The target was a phage tail assembly chaperone-like domain-containing protein from Azospirillum.

Target sequence: MRIKITGDWGSIKAEVARRLAETDRYMQPDFPLTEACRQALTAYRQALRDLNHTFTSPAEVVFPPQPTIEKVKA

Starting nanobody sequence: ELQLVESGGGLVQAGGSLTVSCAASGFDIKYFPMGWSRQAPGKERELVAGINVMGKTKYADTVKGRFTISRDNAKNTLYLQMNSLKPEDTAMYYCARSVGSFSFPGPNTFWGQGTQVTVSG

The predicted pose of the binder on its target:
Amino acid sequence: MRIKITGDWGSIKAEVARRLAETDRYMQPDFPLTEACRQALTAYRQALRDLNHTFTSPAEVVFPPQPTIEKVKA
Amino acid sequence: ELQLVESGGGLVQAGGSLTVSCAASGFDIKYFPMGWSRQAPGKERELVAGINVMGKTKYADTVKGRFTISRDNAKNTLYLQMNSLKPEDTAMYYCARSVGSFSFPGPNTFWGQGTQVTVSG
């Protein structure tokens, strides 16, 4: 759980960058995600990149839910 | 396997109400933009309503105020409540999942098989 983001675009952009960085390693081609999880992470990261187009005011921003990482079952 | 299964369509009198449902399996709907599109005979498929992963909704002007999209993430089910139905709303209604974009349709949109809604005057 992350602390509330302030109501300005600078803080919003910083949190977006942090969430993208936290998920970068899962996007490597050889990371063994289930296909469903890979698709969910792709959608999550795109929602982060579109966030300032989704909301007109930083005070109204709601962050997308981060997917639980699921690896291919043995 | 990914599946979207629509249900709840049928015949209804003009002015009536109907709820269509879309049960999803193989993925969690909370992580994807979801939506409803419709296609009448001889017409292009058109977006009716969408809901993104952050909970924001969009509606076609022709249904705004009459239709409500919602989802129940615990049941993994998407809904479309249709009120004040008109004969012009007659169409096959398709549930859709998008990947990566708010726009519908996109190159990676996954579609259900549809449920028929027929509104008689």

Every structure and outcome here was computed rather than measured, with each effect resting on how a predicted interface scored.

The first step, p.Phe32Asn in the binder's CDR1 (numbered sequentially along the chain), was predicted to be deleterious. The swap exchanged a large aromatic ring for a small polar amide, which offers less nonpolar surface and is costly to bury without hydrogen-bond partners. Neither design could be placed reliably on the target, so no particular contact could be blamed. The starting nanobody remained the template, the best design so far and the one on which the next swap was made.

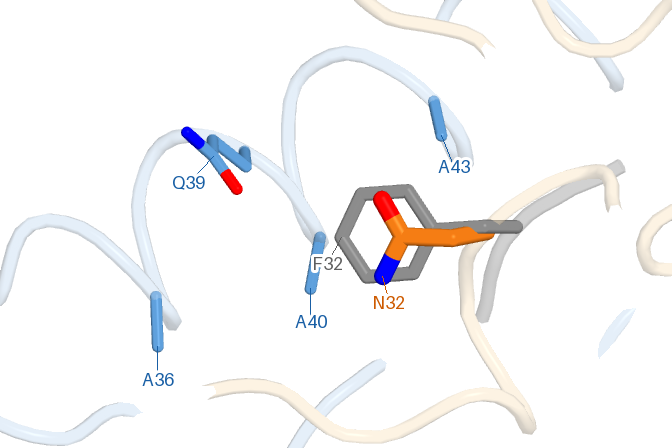
The p.Phe32Asn swap, with the old side chain in gray, the new one in orange, and target residues Ala36, Gln39, Ala40 and Ala43 in blue. Here and below, any dashes link polar atoms that lie close in one sampled model; the description keeps to bonds found in a majority of the models.

With p.Val53Phe, in CDR2, the modelled interface deteriorated. The side chain stayed hydrophobic but grew from a short branched group into a broad, rigid ring. The ring may have been too bulky or the wrong shape, although the binding geometry was uncertain both before and after. The template kept its valine.

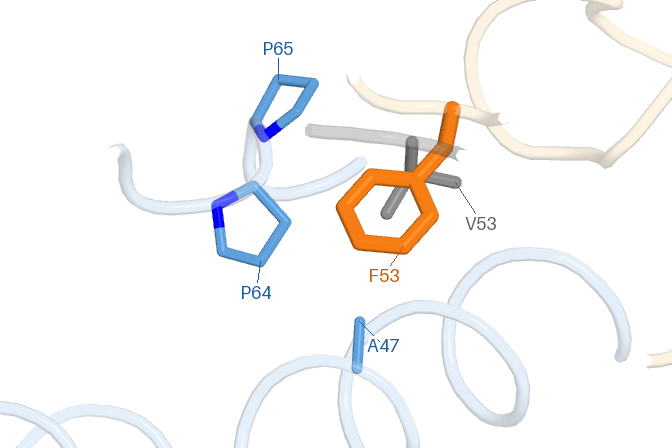
Close-up of p.Val53Phe with target residues Ala47, Pro64 and Pro65.

The CDR1 swap p.Gly26Ser was predicted to be neutral. Serine adds a small hydroxyl-bearing side chain and removes some of glycine's backbone freedom, and neither change appeared to matter much here. The nanobody still had no well-defined position on the target, and the swap was not carried forward.

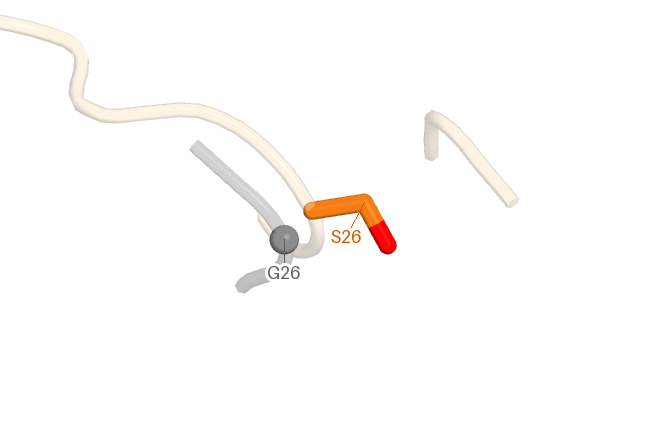
Close-up of p.Gly26Ser, with no target residue near enough to be drawn.

Next came p.Phe32Pro, which was inferior to the template by the score. Proline both removed the aromatic group and restricted the backbone of CDR1. Either effect could have been responsible, and with no trustworthy model of the complex the two could not be separated. Phe32 stayed in the binder.

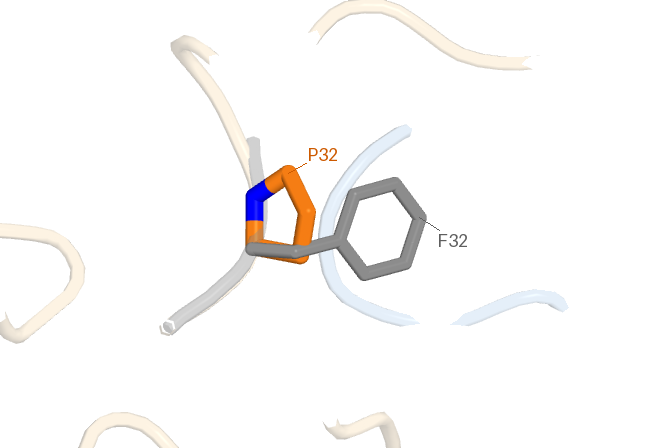
The p.Phe32Pro swap, with the old binder laid onto the new pose and no target residue close enough to be drawn.

In CDR2, p.Val53Asp was predicted to destabilize the complex and was set aside. Aspartate is not far from valine in size, but it carries a negative charge and strongly prefers to stay in water. A preference for nonpolar chemistry at this position was one reasonable inference, though there were no dependable contacts to confirm it.

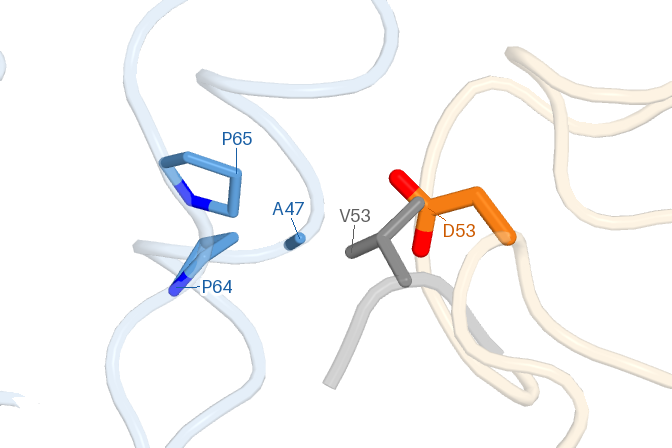
Close-up of p.Val53Asp beside target residues Ala47, Pro64 and Pro65.

The following step, p.Arg97Leu in CDR3, was predicted to be damaging. Arginine ends in a charged group that can donate several hydrogen bonds, whereas the leucine side chain is shorter and can form none. The loss of that reach or polarity may have mattered, but the unsettled orientation of both designs left any partner unidentified. The template retained Arg97.

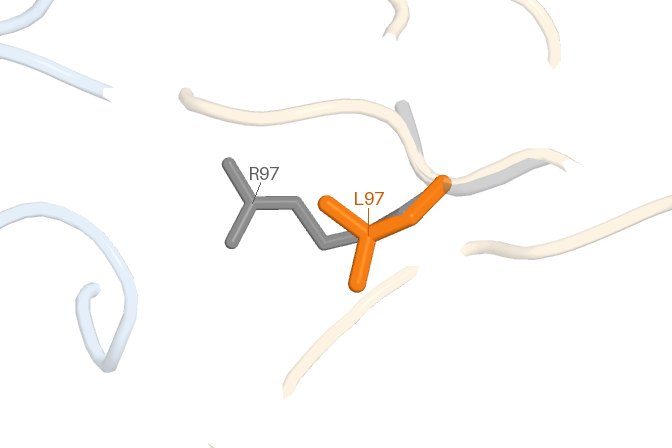
The p.Arg97Leu swap, with the old binder superimposed on the new pose and no target residue within drawing range.

When p.Tyr31Trp was made in CDR1, the modelled interface deteriorated. Tryptophan preserved the aromatic character while enlarging the ring system and dropping the phenolic hydroxyl. This suggested that aromaticity alone was not enough at this position, although neither complex was modelled firmly enough to show why. The template was unchanged.

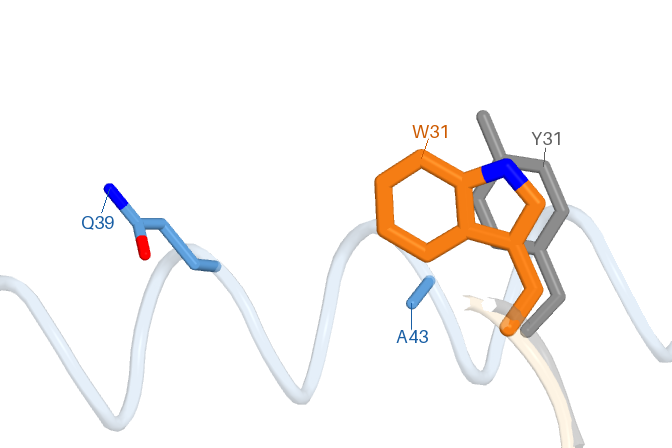
The p.Tyr31Trp swap with target residues Gln39 and Ala43, the old binder laid onto the new pose.

At the same position, p.Tyr31His was predicted to be deleterious. Histidine also has a flat ring, but one that is smaller and more polar than tyrosine's. The binding mode stayed unresolved, so all that could be said was that a larger ring and a smaller ring had both fallen short of Tyr31, which was kept.

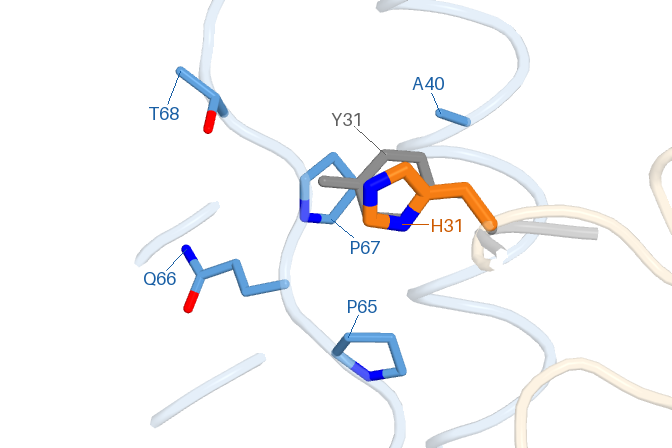
Close-up of p.Tyr31His with target residues Ala40, Pro65, Gln66, Pro67 and Thr68.

The CDR2 swap p.Val53Ile was predicted to be tolerated, with no real gain or loss. Isoleucine is one carbon larger than valine and likewise branches right next to the backbone, at the beta carbon. That resemblance may explain the similar outcome. The variant found no convincing position on the target and did not replace the template.

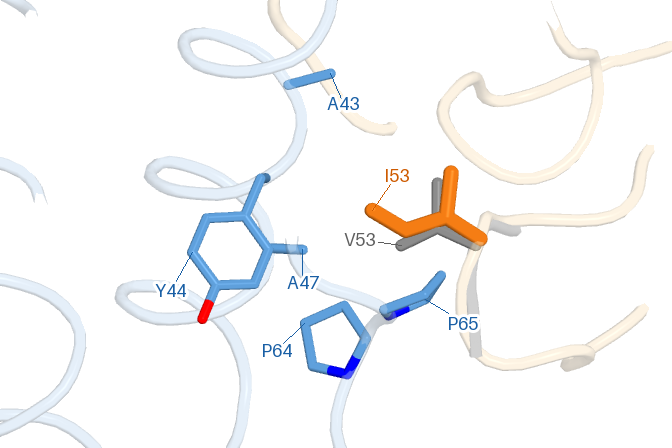
Close-up of p.Val53Ile with target residues Ala43, Tyr44, Ala47, Pro64 and Pro65.

Back in CDR1, p.Phe32Leu was inferior by the score and was dropped. Leucine is a sizeable hydrophobic residue and a much gentler replacement than asparagine or proline. Since all three fared worse, the size or flat face of phenylalanine seemed to matter beyond simple hydrophobicity, an inference drawn without reliable contacts.

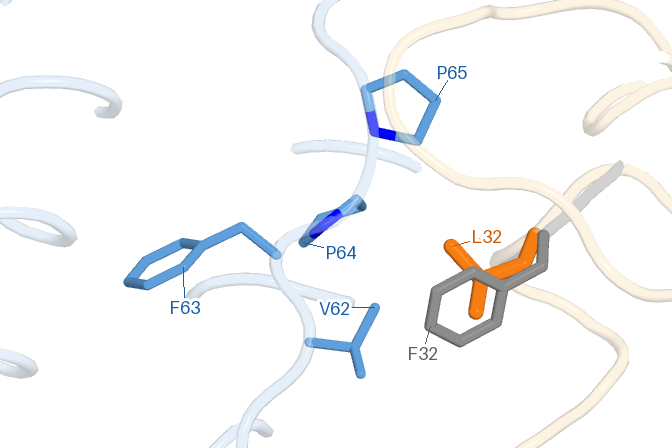
The p.Phe32Leu swap with target residues Val62, Phe63, Pro64 and Pro65, the old binder overlaid on the new pose.

The step p.Tyr31Gly was predicted to destabilize the complex. It removed the side chain altogether and probably made CDR1 more flexible, which generally raises the cost of ordering a loop against a partner. The models were too uncertain to distinguish lost surface from added motion, and the template stood.

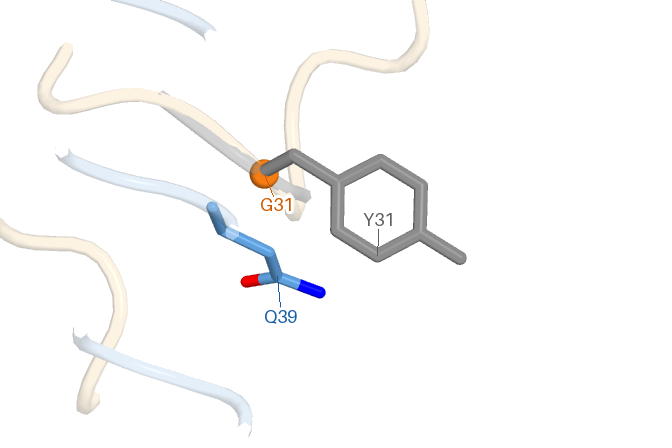
The p.Tyr31Gly swap with target residue Gln39, the old binder laid onto the new pose.

Then p.Tyr31Val was predicted to be damaging. Valine is nonpolar but has neither the reach nor the ring of tyrosine. Again no firm picture of the complex emerged, yet tyrosine had now outperformed tryptophan, histidine, glycine and valine, which pointed to a fairly specific requirement. The starting sequence was still the template.

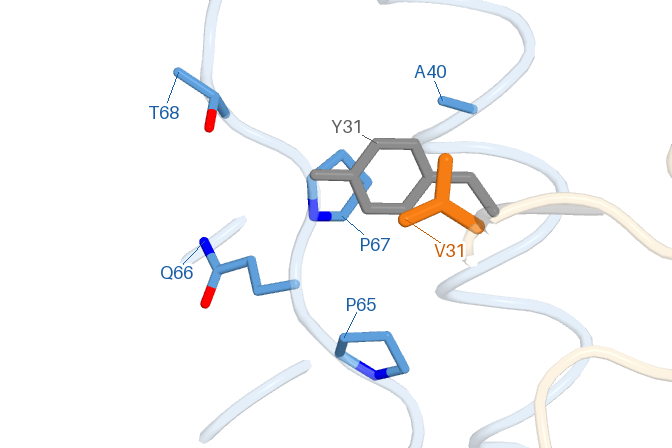
Close-up of p.Tyr31Val with target residues Ala40, Pro65, Gln66, Pro67 and Thr68.

With p.Val53Leu in CDR2, the modelled interface improved greatly, and the variant became the template. Where the valine design had no settled position, this one docked in a defined way, with binder Leu53 resting against Ala47 on a target helix and Pro64 in a target loop. Both offer nonpolar surfaces well suited to an aliphatic side chain. Leucine has the same atoms as isoleucine but branches one carbon farther from the backbone, so shape was the likely explanation. It may have filled a space that valine and isoleucine fitted poorly, without the bulk of phenylalanine or the charge of aspartate.

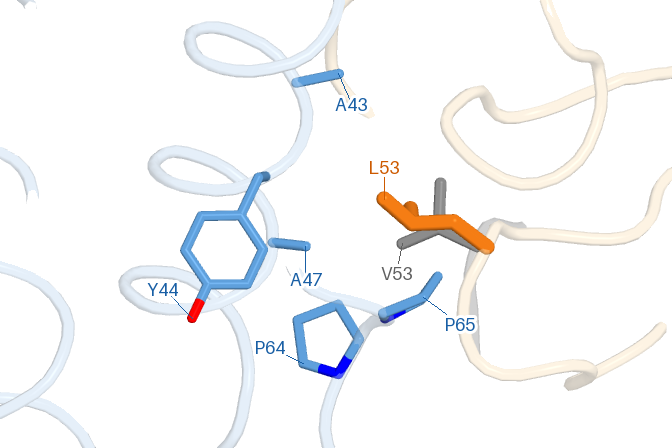
Close-up of p.Val53Leu with target residues Ala43, Tyr44, Ala47, Pro64 and Pro65.

Made on that template, p.Val99Leu in CDR3 was predicted to be beneficial and was carried forward. Binder Val99 had lain against Thr42 and Ala43 of the target helix, whereas Leu99 leaned on Gln39, about a turn earlier. Glutamine has a polar tip, but its methylene groups provide a surface on which leucine can pack. The contact moved rather than simply growing, so the gain may have come from a better fit for the longer side chain.

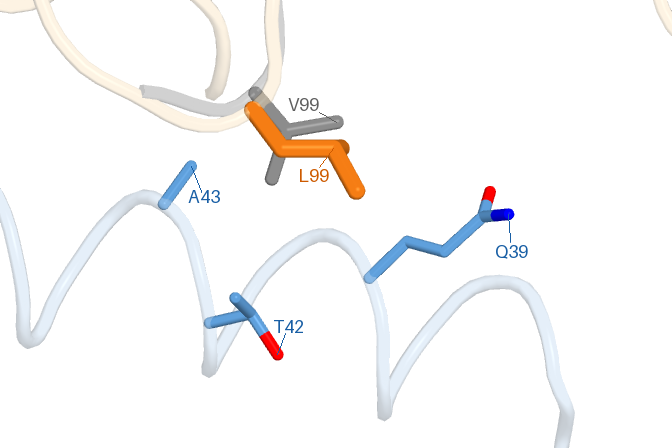
Close-up of p.Val99Leu with target residues Gln39, Thr42 and Ala43.

The reversal p.Leu53Val was predicted to be severely damaging. In the template, binder Leu53 spanned target Ala47, Pro64 and Pro65, while the shorter valine reached only Pro64. Position 53 therefore no longer bridged the helix and the loop, a plausible cause of the large drop. Having Leu99 in CDR3 did not make up for the loss, and Leu53 was retained.

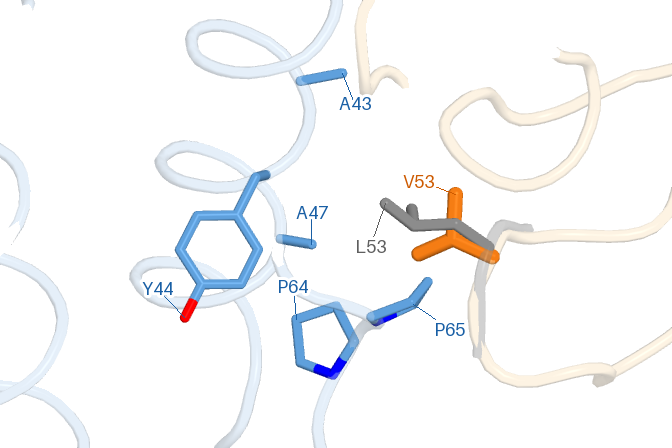
Close-up of p.Leu53Val with target residues Ala43, Tyr44, Ala47, Pro64 and Pro65.

In CDR3, p.Ser101Gly was predicted to stabilize the complex and entered the template. Serine had only grazed target Asp50, and glycine did the same, so the local contact did not explain the gain. The differences appeared elsewhere: binder Lys56 came to rest on target Phe55, and binder Leu99 picked up target Thr42. Glycine can adopt backbone angles that are unfavorable for other residues, and it may have let CDR3 relax so that the nanobody seated more closely.

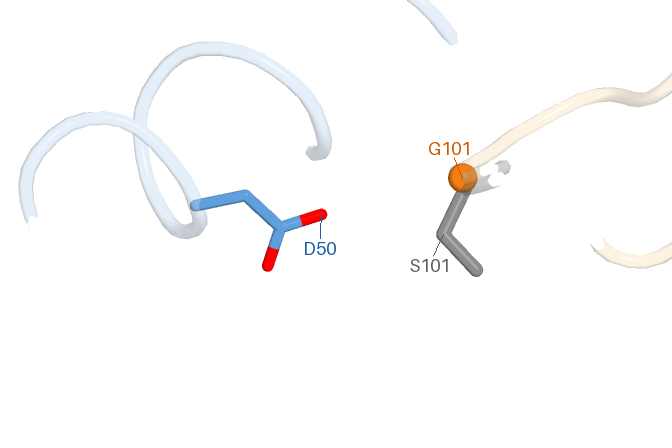
Close-up of p.Ser101Gly with target residue Asp50.

The CDR1 swap p.Pro33Glu was predicted to be deleterious. Binder Pro33 had made only a glancing contact with target Ala43, and glutamate found no consistent partner at all. Binder Leu99 also lost its contact with target Thr42. Proline may have served mainly to hold the binding loops in shape, a role for which a flexible, charged residue is poorly suited. The template kept Pro33.

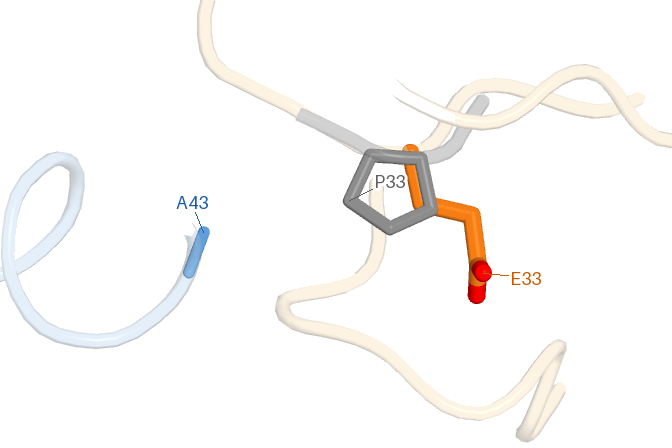
Close-up of p.Pro33Glu with target residue Ala43.

With p.Met54Ala in CDR2, the modelled interface deteriorated sharply. The long, pliable methionine had nestled against target Ala47, Thr54, Phe55 and Pro64. Alanine kept Phe55 and touched Val62 but gave up the others. The effects also spread, as binder Leu53 parted from target Pro65 and binder Leu99 from target Thr42. Methionine thus appeared to be a hydrophobic anchor that helped position other parts of the binder, and the swap was rejected.

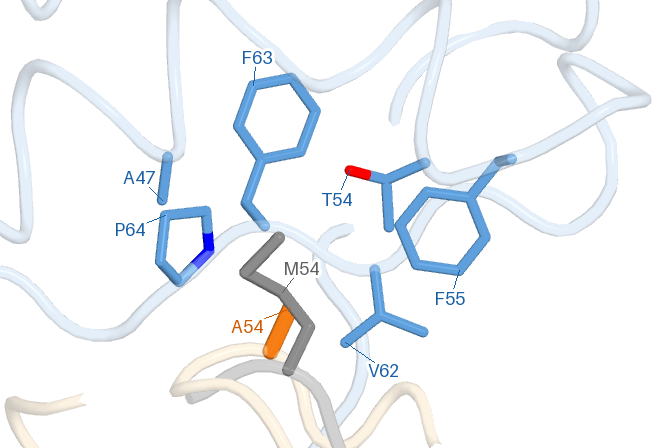
Close-up of p.Met54Ala with target residues Ala47, Thr54, Phe55, Val62, Phe63 and Pro64.

The best design overall carried p.Val53Leu/p.Val99Leu/p.Ser101Gly. It was far superior to the starting nanobody by the score, and its interface was predicted with confidence.

Final nanobody sequence: ELQLVESGGGLVQAGGSLTVSCAASGFDIKYFPMGWSRQAPGKERELVAGINLMGKTKYADTVKGRFTISRDNAKNTLYLQMNSLKPEDTAMYYCARSLGGFSFPGPNTFWGQGTQVTVSG

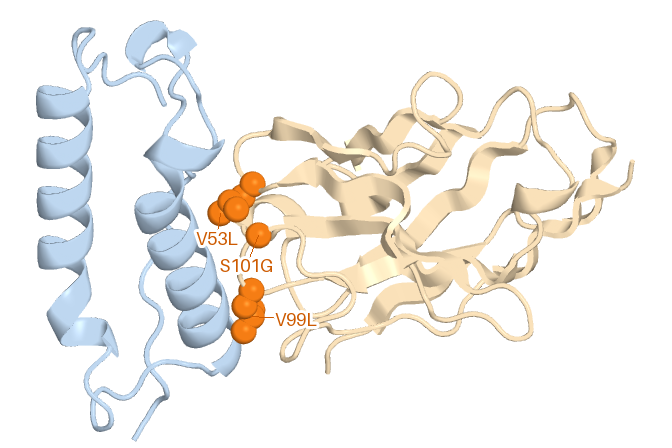
The whole final complex, with the target in pale blue, the binder in pale orange, and the side chains that differ from the start as orange spheres.

Taken together, the predictions favored a binder that covered a largely nonpolar surface formed by the target's helical residues from Gln39 to Thr54, the adjoining Phe55, and the proline-rich loop from Val62 to Pro67. The largest effects lay in CDR2. Binder position 53 did best with leucine, which bridged target Ala47, Pro64 and Pro65, and position 54 with the long, flexible methionine, which lay against target Ala47, Thr54, Phe55 and Pro64. Binder Lys56 added packing against target Thr54 and Phe55, although it was never varied.

In CDR1, the predictions favored two particular aromatic residues. In the final model, binder Tyr31 rested on target Ala40, Pro65 and Pro67, while Phe32 covered target Gln39, Ala40 and Ala43. Flat rings generally pack well on prolines and on the open surface that alanines leave on a helix, which may be why every replacement fared worse, though those swaps were judged before the binding mode was defined. In CDR3, the favored arrangement had Arg97 hydrogen bonding to target Gln39, Leu99 against target Gln39 and Thr42, and glycine at position 101, probably for its backbone freedom.

The predictions disfavored beta-branched, aromatic or acidic replacements for the binder's Leu53, truncation of Met54, the tested substitutes for Tyr31 and Phe32, leucine in place of Arg97, and glutamate in place of Pro33. Hydrophobicity alone was not enough in these models: the target favored nonpolar side chains of the right length and shape, on loops able to bring them against both its helix and its proline-rich loop.